Side-chain substitutions in an antibody against a Rhizobium monooxygenase

The target is an antibiotic biosynthesis monooxygenase protein from Rhizobium, or possibly one domain of it. The site is mostly helical and mixes hydrophobic side chains with charged ones.

Target sequence: MHLIQLFIPAAPQATIDIGDIIATIQREMTERHGGVTAYLNSPAKGLWSNDEGTEEDTVIVIEVMVGSLDRAWWRQYRRELERLLGQDELLVRALPVETL

Starting antibody Fv: VH: QVQLVQSGAEVKKPGASVKVSCKASGYTLTSPAAHWVRQAPGQGLEWMGTIWLLVGETNYAQKFQGRVSMTRDTSTSTVYMELSSLRYEDTAVYYCAREPEIDDDDDDDYSGDYLEYWGQGTLVTVSS VL: QSVLTQPASVSGSPGQSITISCTGTSSYNIENNYISWYQQHPGKAPKLMIYEDSKRASGVSSRFSGSKSGNTASLTISGLQAEDEADYYCFSILTVTDSVFGGGTKLTVL

The two are predicted to dock like this:
Amino acid sequence: MHLIQLFIPAAPQATIDIGDIIATIQREMTERHGGVTAYLNSPAKGLWSNDEGTEEDTVIVIEVMVGSLDRAWWRQYRRELERLLGQDELLVRALPVETL
Amino acid sequence: QVQLVQSGAEVKKPGASVKVSCKASGYTLTSPAAHWVRQAPGQGLEWMGTIWLLVGETNYAQKFQGRVSMTRDTSTSTVYMELSSLRYEDTAVYYCAREPEIDDDDDDDYSGDYLEYWGQGTLVTVSS
Amino acid sequence: QSVLTQPASVSGSPGQSITISCTGTSSYNIENNYISWYQQHPGKAPKLMIYEDSKRASGVSSRFSGSKSGNTASLTISGLQAEDEADYYCFSILTVTDSVFGGGTKLTVL
């Protein structure tokens, strides 16, 4: 069993409303995982380095519990989100977990 | 081998709608996006929009905003484009195109900003 | 017209080299965006020739090469042959919501 963490910028460059994209993620996770629980965490602050110095972003963390880790599926989902949000790299982590 | 097969030619009256399908055979779930591109007789290629296959979101060219709707059915590996309020100038061949498959190999830093697979095209004629 | 400008036509004799340009605008600068090139024969679907500015698609002759310098991308066809006579389009995803084809270039082989 794995905990998936998606780190979503709160103010992306894209013309899409971030609230719409979050709702879409929740719908897709429910459909694919058949009622898995999704957590929407409070926004976090991230610091990023680039050629112009350090950037500061507010980050929304979305958590999904999955029974098995389909790495190819999550790789594609991450790339679609990167393209949709205009992000060069979107952080997605998978942590092995045990439910009690 | 990926093959994109589109629905057949259609004749429509002004004011009607048309829905074109594009079914991928074999292998489609690792391609992030499908695009719709049209070509009026004697004219160039015109990008209409993108649908993101797993996320399900769409991006439409401003020209078509409000008249175009793109959907997908992941269970049948099919994407759809519907164009409403048809006009004579909507007479064109409509192509679906797909981005390259996502490579499992991490040697490729980026493998998406191009249209590797193309459907055969669907002629839509708007005539009274 | 398109924000990616291509010459309407180019011509060359068999065996010569020709170059087709694709230039963005100040508002739609392509320097930091990948360009791909497509060949289209009459009545056929477009075919990918070059991607990521300079990479050849599978099965494409080494006579085709792509490059980009600043706001201009170029497709070069060396050793021109009769079957190279076609329309050629550049394409770029300029923003997350904005993709565009160039206006197209008709290549005539004399």
């Amino acid at each position: 069993m794995h905990l998936i963490q998606l780190f979503i910028p709160a103010a992306p460059q894209a013309t899409i409303d971030i609230g719409d994209i979050i709702a879409t993620i929740q719908r897709e996770m429910t459909e694919r995982h058949g009622g898995v629980t999704a957590y929407l965490n409070s926004p976090a602050k991230g610091l990023w380095s680039n050629d112009e110095g350090t950037e500061e972003d507010t980050v929304i963390v979305i958590e999904v519990m999955v029974g098995s880790l389909d790495r190819a599926w999550w790789r594609q989902y991450r790339r679609e989100l990167e393209r949709l949000l205009g992000q060069d790299e979107l952080l997605v982590r998978a942590l092995p977990v045990e439910t009690l | 081998q990926v093959q994109l097969v589109q629905s057949g030619a259609e004749v429509k009256k002004p004011g009607a709608s048309v829905k074109v399908s594009c079914k991928a055979s074999g292998y489609t779930l690792t391609s992030p996006a499908a695009h719709w591109v049209r070509q009026a007789p004697g004219q160039g290629l015109e990008w209409m929009g993108t649908i993101w296959l797993l996320v399900g979101e769409t991006n439409y060219a401003q020209k078509f905003q409000g008249r175009v709707s793109m959907t997908r059915d992941t269970s049948t590996s099919t994407v759809y484009m519907e164009l409403s309020s048809l006009r004579y100038e909507d007479t064109a061949v409509y192509y679906c195109a797909r981005e390259p498959e996502i490579d499992d190999d991490d040697d490729d830093d980026y493998s998406g900003d191009y249209l590797e697979y193309w459907g055969q095209g669907t002629l839509v004629t708007v005539s009274s | 017209q398109s924000v990616l400008t291509q010459p309407a036509s180019v011509s060359g004799s068999p065996g010569q080299s020709i170059t087709i340009s694709c230039t963005g605008t100040s508002s739609y600068n392509i320097e930091n965006n990948y360009i791909s090139w497509y060949q289209q024969h009459p009545g056929k679907a477009p075919k990918l020739m070059i991607y990521e500015d300079s990479k050849r698609a599978s099965g494409v002759s080494s006579r085709f090469s792509g490059s980009k310098s600043g706001n201009t991308a170029s497709l070069t066809i060396s050793g021109l042959q009769a079957e190279d006579e076609a329309d050629y389009y550049c394409f770029s995803i300029l923003t997350v919501t904005d993709s565009v084809f160039g206006g197209g270039t008709k290549l005539t082989v004399l």

All structures and binding outcomes here are computational predictions, not measurements. Numbering is sequential along each chain, and antibody residues are marked VH or VL.

At the start, CDR-H2 lies against the target helix bearing W73, Y77 and E80, with the backbones of VH L53, L54 and V55 hydrogen bonding to target E80. Acidic CDR-H3 residues pair with target R75 and R83. Each mutant is built from and compared with the incumbent, the best design so far.

The first mutant, VH I102→F with VL S99→L, is computed to be neutral and is not adopted. The isoleucine rests against target R75, Q76 and R79, whereas the phenylalanine here meets only R79. VL 99 makes no stable contact in either form.

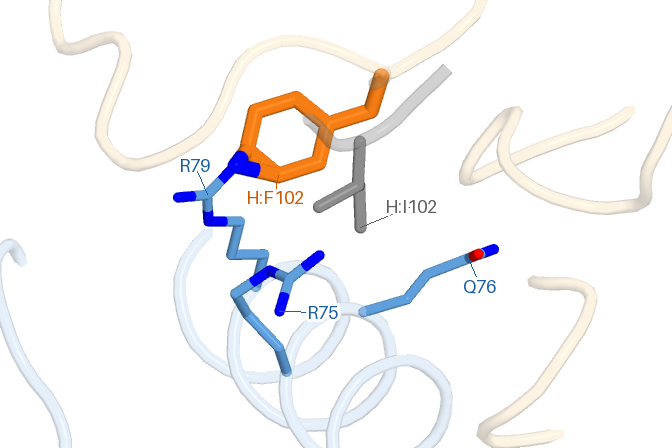
VH I102→F beside target R75, Q76 and R79, with the old side chain gray, the new one orange and target residues blue. These views use one predicted model apiece and draw its polar contacts as dashes; the text goes by what most predictions agree on, which may be fewer bonds.

VH T30→L with VH I102→V is computed to be unfavorable. The leucine settles against target A72 and Q76, and other contacts appear elsewhere, but the shorter valine gives up target R75 and Q76. That loss may outweigh the gains.

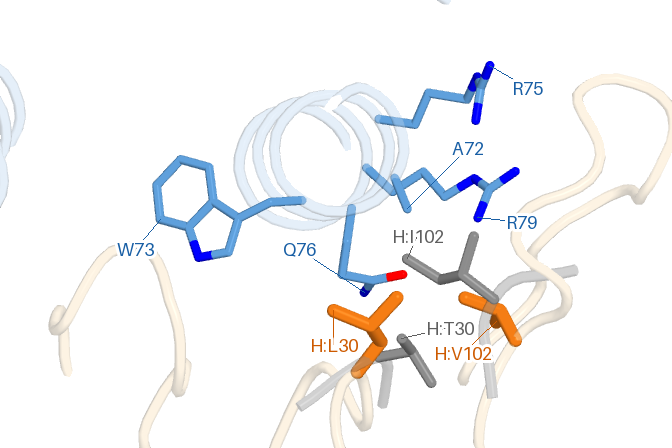
VH T30→L and I102→V near target A72, R75, Q76 and R79.

Pairing VH L54→V with VH E57→I is computed to be strongly unfavorable. VH I57 trades target I16 for I21 and loses a hydrogen bond to T24. VH V54 keeps the leucine's partners, yet the backbone hydrogen bonds from VH S31 to target Q76 and VH L53 to target E80 disappear. Valine branches closer to the backbone than leucine, which may shift how the loop sits.

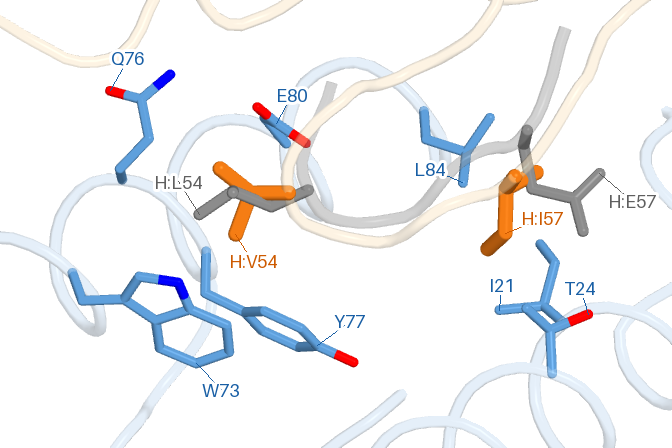
VH L54→V and E57→I with target I21, T24, W73, Y77 and E80.

For VH E99→G with VH I102→F, the computed effect is strongly unfavorable. No reliable complex emerges, so the new contacts are unknown. Glycine cannot keep the glutamate's salt bridge to target R83, a plausible cause.

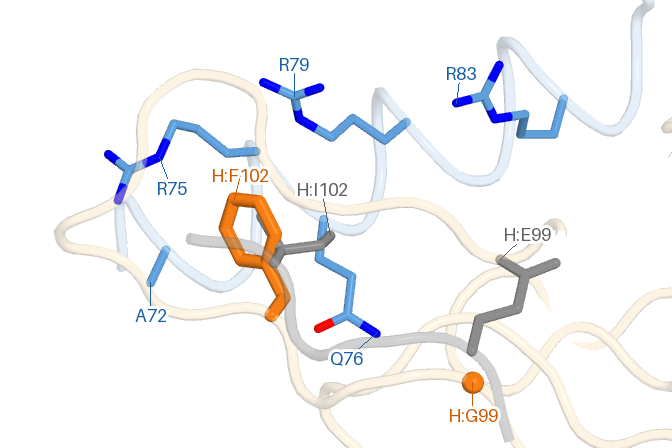
VH E99→G and I102→F near target R75, R79 and R83.

VH W52→K with VL V96→W is computed to be strongly unfavorable, leaving the binding mode uncertain. The original tryptophan lies against target E80 and R83, and lysine would replace that broad ring with a positive charge near the arginine. The new VL tryptophan may also crowd target A14 and L84, where valine fits.

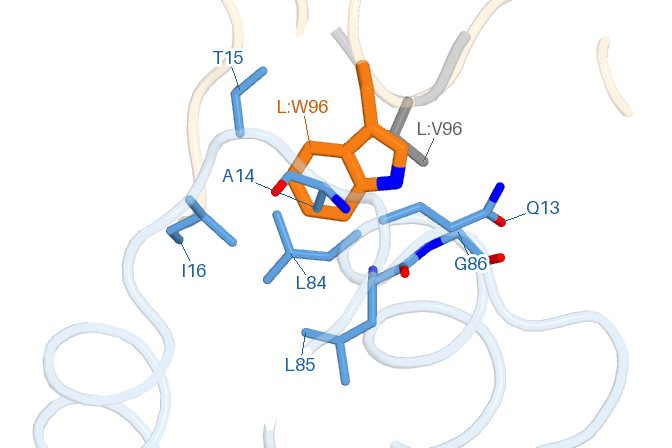
VL V96→W, overlaid on the incumbent's pose, among target A14, T15, I16 and L84.

The mutant carrying VH L29→Y and VL I93→L is computed to be unfavorable. VH 29 has no lasting target contact, and VL 93 only grazes target R83 before and after. VH T30 gains a hydrogen bond to target Q76, so the contacts do not explain the result.

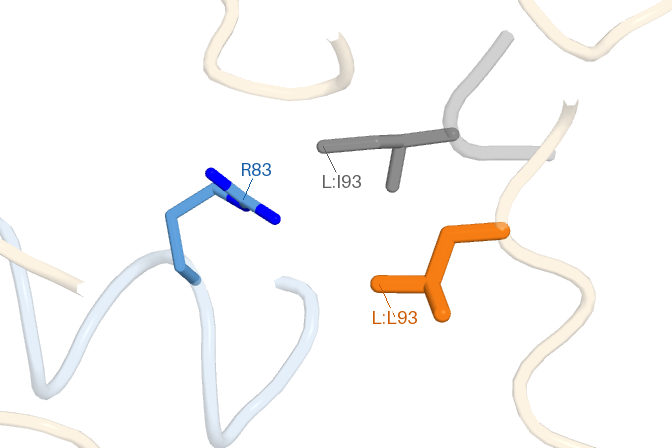
VL I93→L next to target R83.

Together, VH L54→V and VH I102→D are computed to be strongly unfavorable, and the antibody cannot be placed reliably. Aspartate might seem to suit target R75 and R79, but arginine also has a hydrocarbon stem that isoleucine can cover. Losing this packing may hurt, though the substitution at VH 54 could equally be responsible.

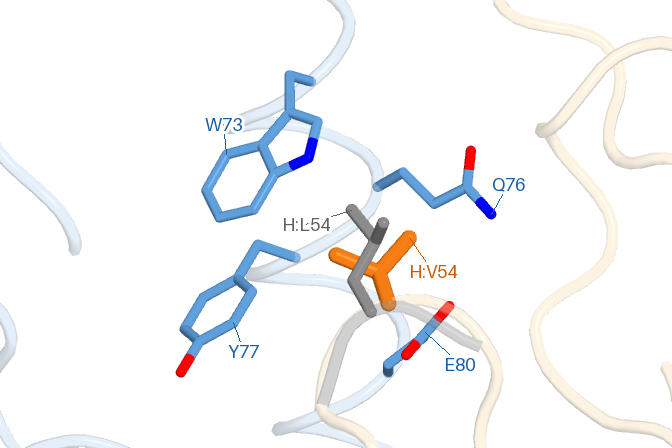
VH L54→V against target W73, Q76, Y77 and E80.

VH S31→T with VH D109→M gives an unfavorable prediction. Threonine preserves the backbone hydrogen bond to target Q76, while VH 109 exchanges a glancing contact with target R79 for one with target D88. These small changes offer no clear explanation.

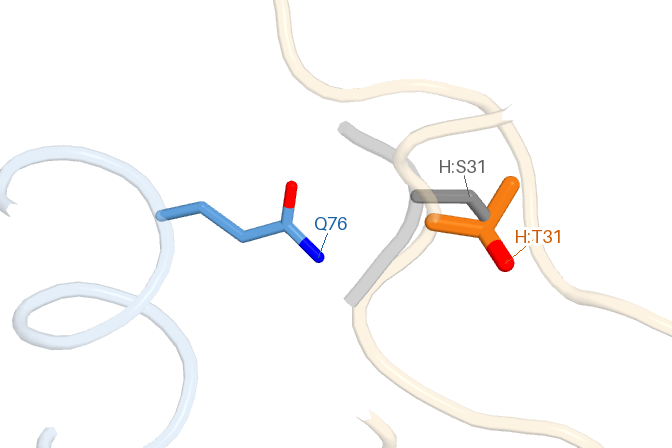
VH S31→T beside target Q76.

Combining VH P32→L with VH E57→V is computed to be favorable, and this mutant becomes the incumbent. Leucine keeps proline's contact with target E80 and also reaches R79. Valine gives up the glutamate's hydrogen bond to target T24 and sits among I21, T24 and L84, while VL V96 picks up target I16. A nonpolar residue plausibly suits this largely hydrophobic patch, but the two substitutions cannot be credited separately.

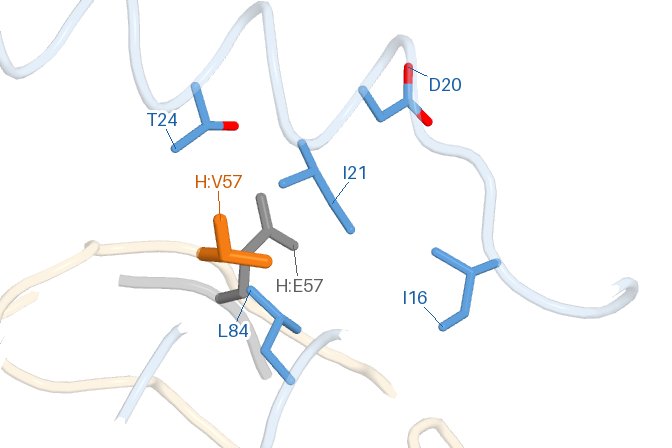
VH E57→V among target I16, I21, T24 and L84.

On this new background, VH W52→N with VH V55→Q is computed to be strongly unfavorable. In the incumbent, the tryptophan covers target E80, R83 and L84, and the valine meets Y77, E80 and L81. The mutant yields no dependable structure, perhaps because polar amides are poor replacements for those hydrophobic surfaces.

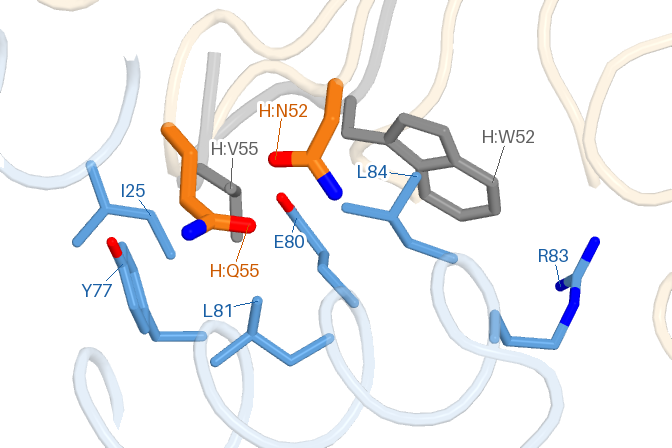
VH W52→N and V55→Q, overlaid on the incumbent's pose, with target Y77, E80, L81, R83 and L84.

The reversion VH L32→P, joined by VH L54→V, is computed to be strongly unfavorable. Proline loses the contact with target R79, while valine keeps the same partners as leucine. All three mutants containing VH V54 fare much worse, which casts suspicion on it, although it never appears alone.

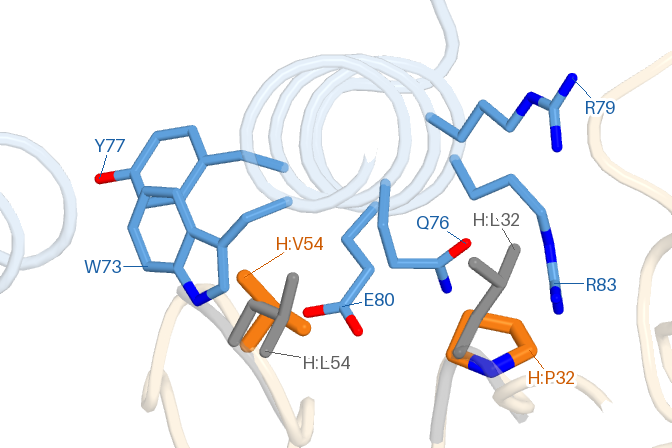
VH L32→P and L54→V near target W73, Y77, R79 and E80.

With VH L32→F and VH L54→T, the computed result is unfavorable. Phenylalanine extends to target R83 and threonine adds a hydrogen bond to target E80, but VH S31 and L53 lose their backbone hydrogen bonds. Threonine branches like valine, again suggesting that leucine's shape fits better.

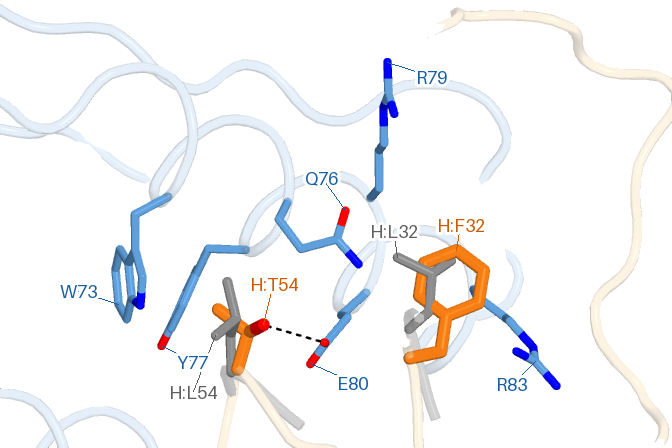
VH L32→F and L54→T near target Q76, R79, E80 and R83.

VH D104→Y with VH G112→P is computed to make little difference, so the incumbent stays. The aspartate only brushes target R75 in this background, whereas tyrosine lies against R75 and R79 and forms a backbone hydrogen bond to R75. Proline retains the backbone bond to target R83, but VH D113 loses its salt bridge there, possibly cancelling the gain.

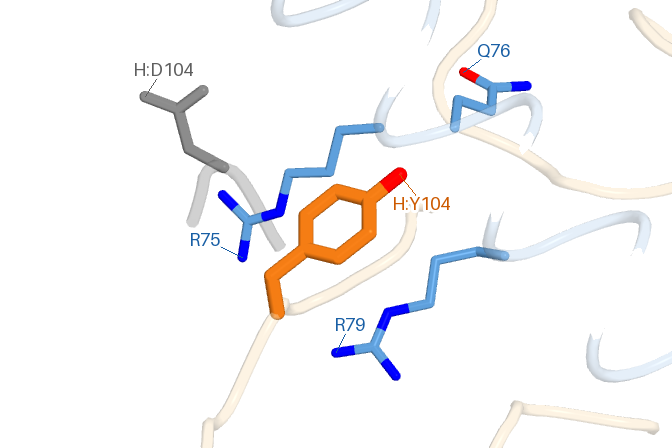
VH D104→Y with target R75, Q76 and R79, the incumbent overlaid on the mutant's pose.

VH V55→K with VH V57→T is computed to be strongly unfavorable, with no trustworthy arrangement of the complex. Lysine would bring a charge against target Y77 and L81, and threonine a hydroxyl toward I21 and L84. The cost of shielding polar groups from water is a likely reason.

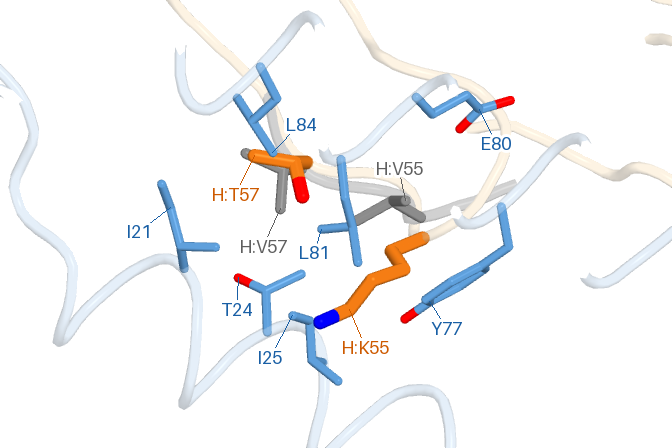
VH V55→K and V57→T, overlaid on the incumbent's pose, with target I21, T24, Y77, L81 and L84.

The pair VH I102→F and VH D104→E is computed to be favorable, and both substitutions enter the incumbent. Phenylalanine adds target R75 to the isoleucine's contacts with Q76 and R79, and the longer glutamate reaches target A72. A flat ring can lie well along arginines, but the same phenylalanine appears earlier without benefit, so its value may depend on the accompanying residues.

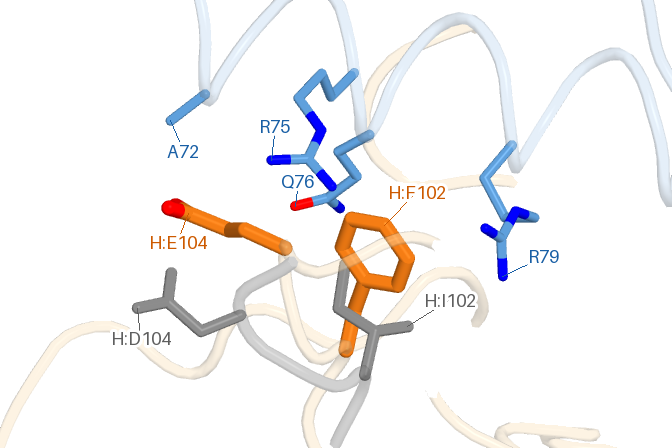
VH I102→F and D104→E beside target A72, R75, Q76 and R79.

For VH F102→S with VH D106→E, the prediction is strongly unfavorable. Serine hydrogen bonds to target R79 but loses all the ring's packing, and VH E104 leaves target A72. Since VH 106 has no stable contact either way, the missing ring is the likelier cause.

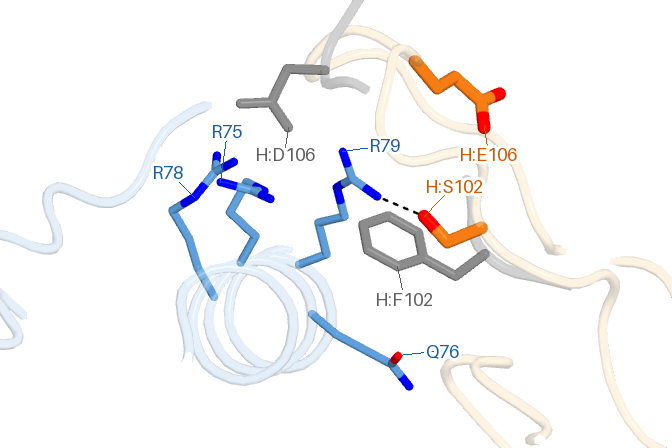
VH F102→S and D106→E near target R75, Q76, R78 and R79.

VH E104→P with VH D106→N is computed to be neutral and is not kept. Proline touches target R75 as well as A72, VH 106 still lacks a steady partner, and VH D105 gains a salt bridge to target R75. The extra contacts bring no clear advantage, though the result suggests that glutamate is not essential at VH 104.

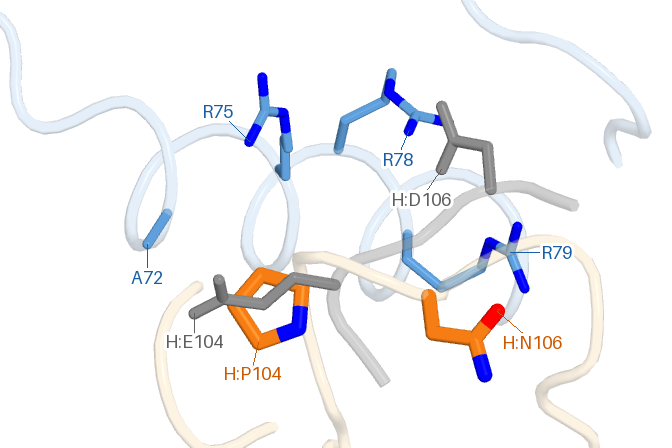
VH E104→P and D106→N near target A72, R75, R78 and R79.

The best design carries VH P32→L, E57→V, I102→F and D104→E. It is computed to be far more favorable than the start, and its interface is modelled with confidence.

Final sequence: VH: QVQLVQSGAEVKKPGASVKVSCKASGYTLTSLAAHWVRQAPGQGLEWMGTIWLLVGVTNYAQKFQGRVSMTRDTSTSTVYMELSSLRYEDTAVYYCAREPEFDEDDDDDYSGDYLEYWGQGTLVTVSS VL: QSVLTQPASVSGSPGQSITISCTGTSSYNIENNYISWYQQHPGKAPKLMIYEDSKRASGVSSRFSGSKSGNTASLTISGLQAEDEADYYCFSILTVTDSVFGGGTKLTVL

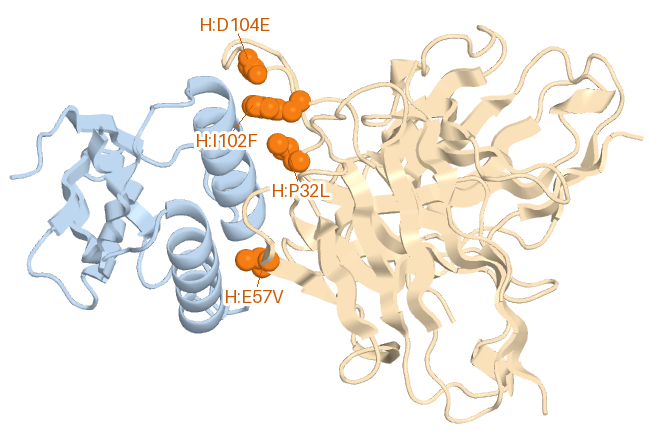
The final complex, with the target pale blue, the antibody pale orange and the substituted side chains as orange spheres.

Against this target, the predictions favor hydrophobic packing around a set of polar anchors. CDR-H2 supplies an aromatic ring at VH 52, leucine at VH 54 and small nonpolar side chains at VH 55 and 57, while its backbone hydrogen bonds to target E80. Leucine at VH 32 and a large hydrophobic residue at VH 102 cover the region around target Q76 and R79. Acidic VH E99 and D113 pair with target R83, and VH 104 accepts varied side chains.

The predictions disfavor mutants that put polar or charged residues at VH 52 and 55, shorten VH 54 or 102, or remove the acid at VH 99, though each of these readings rests on paired substitutions. They also argue against trading existing packing or backbone hydrogen bonds for a new side-chain hydrogen bond.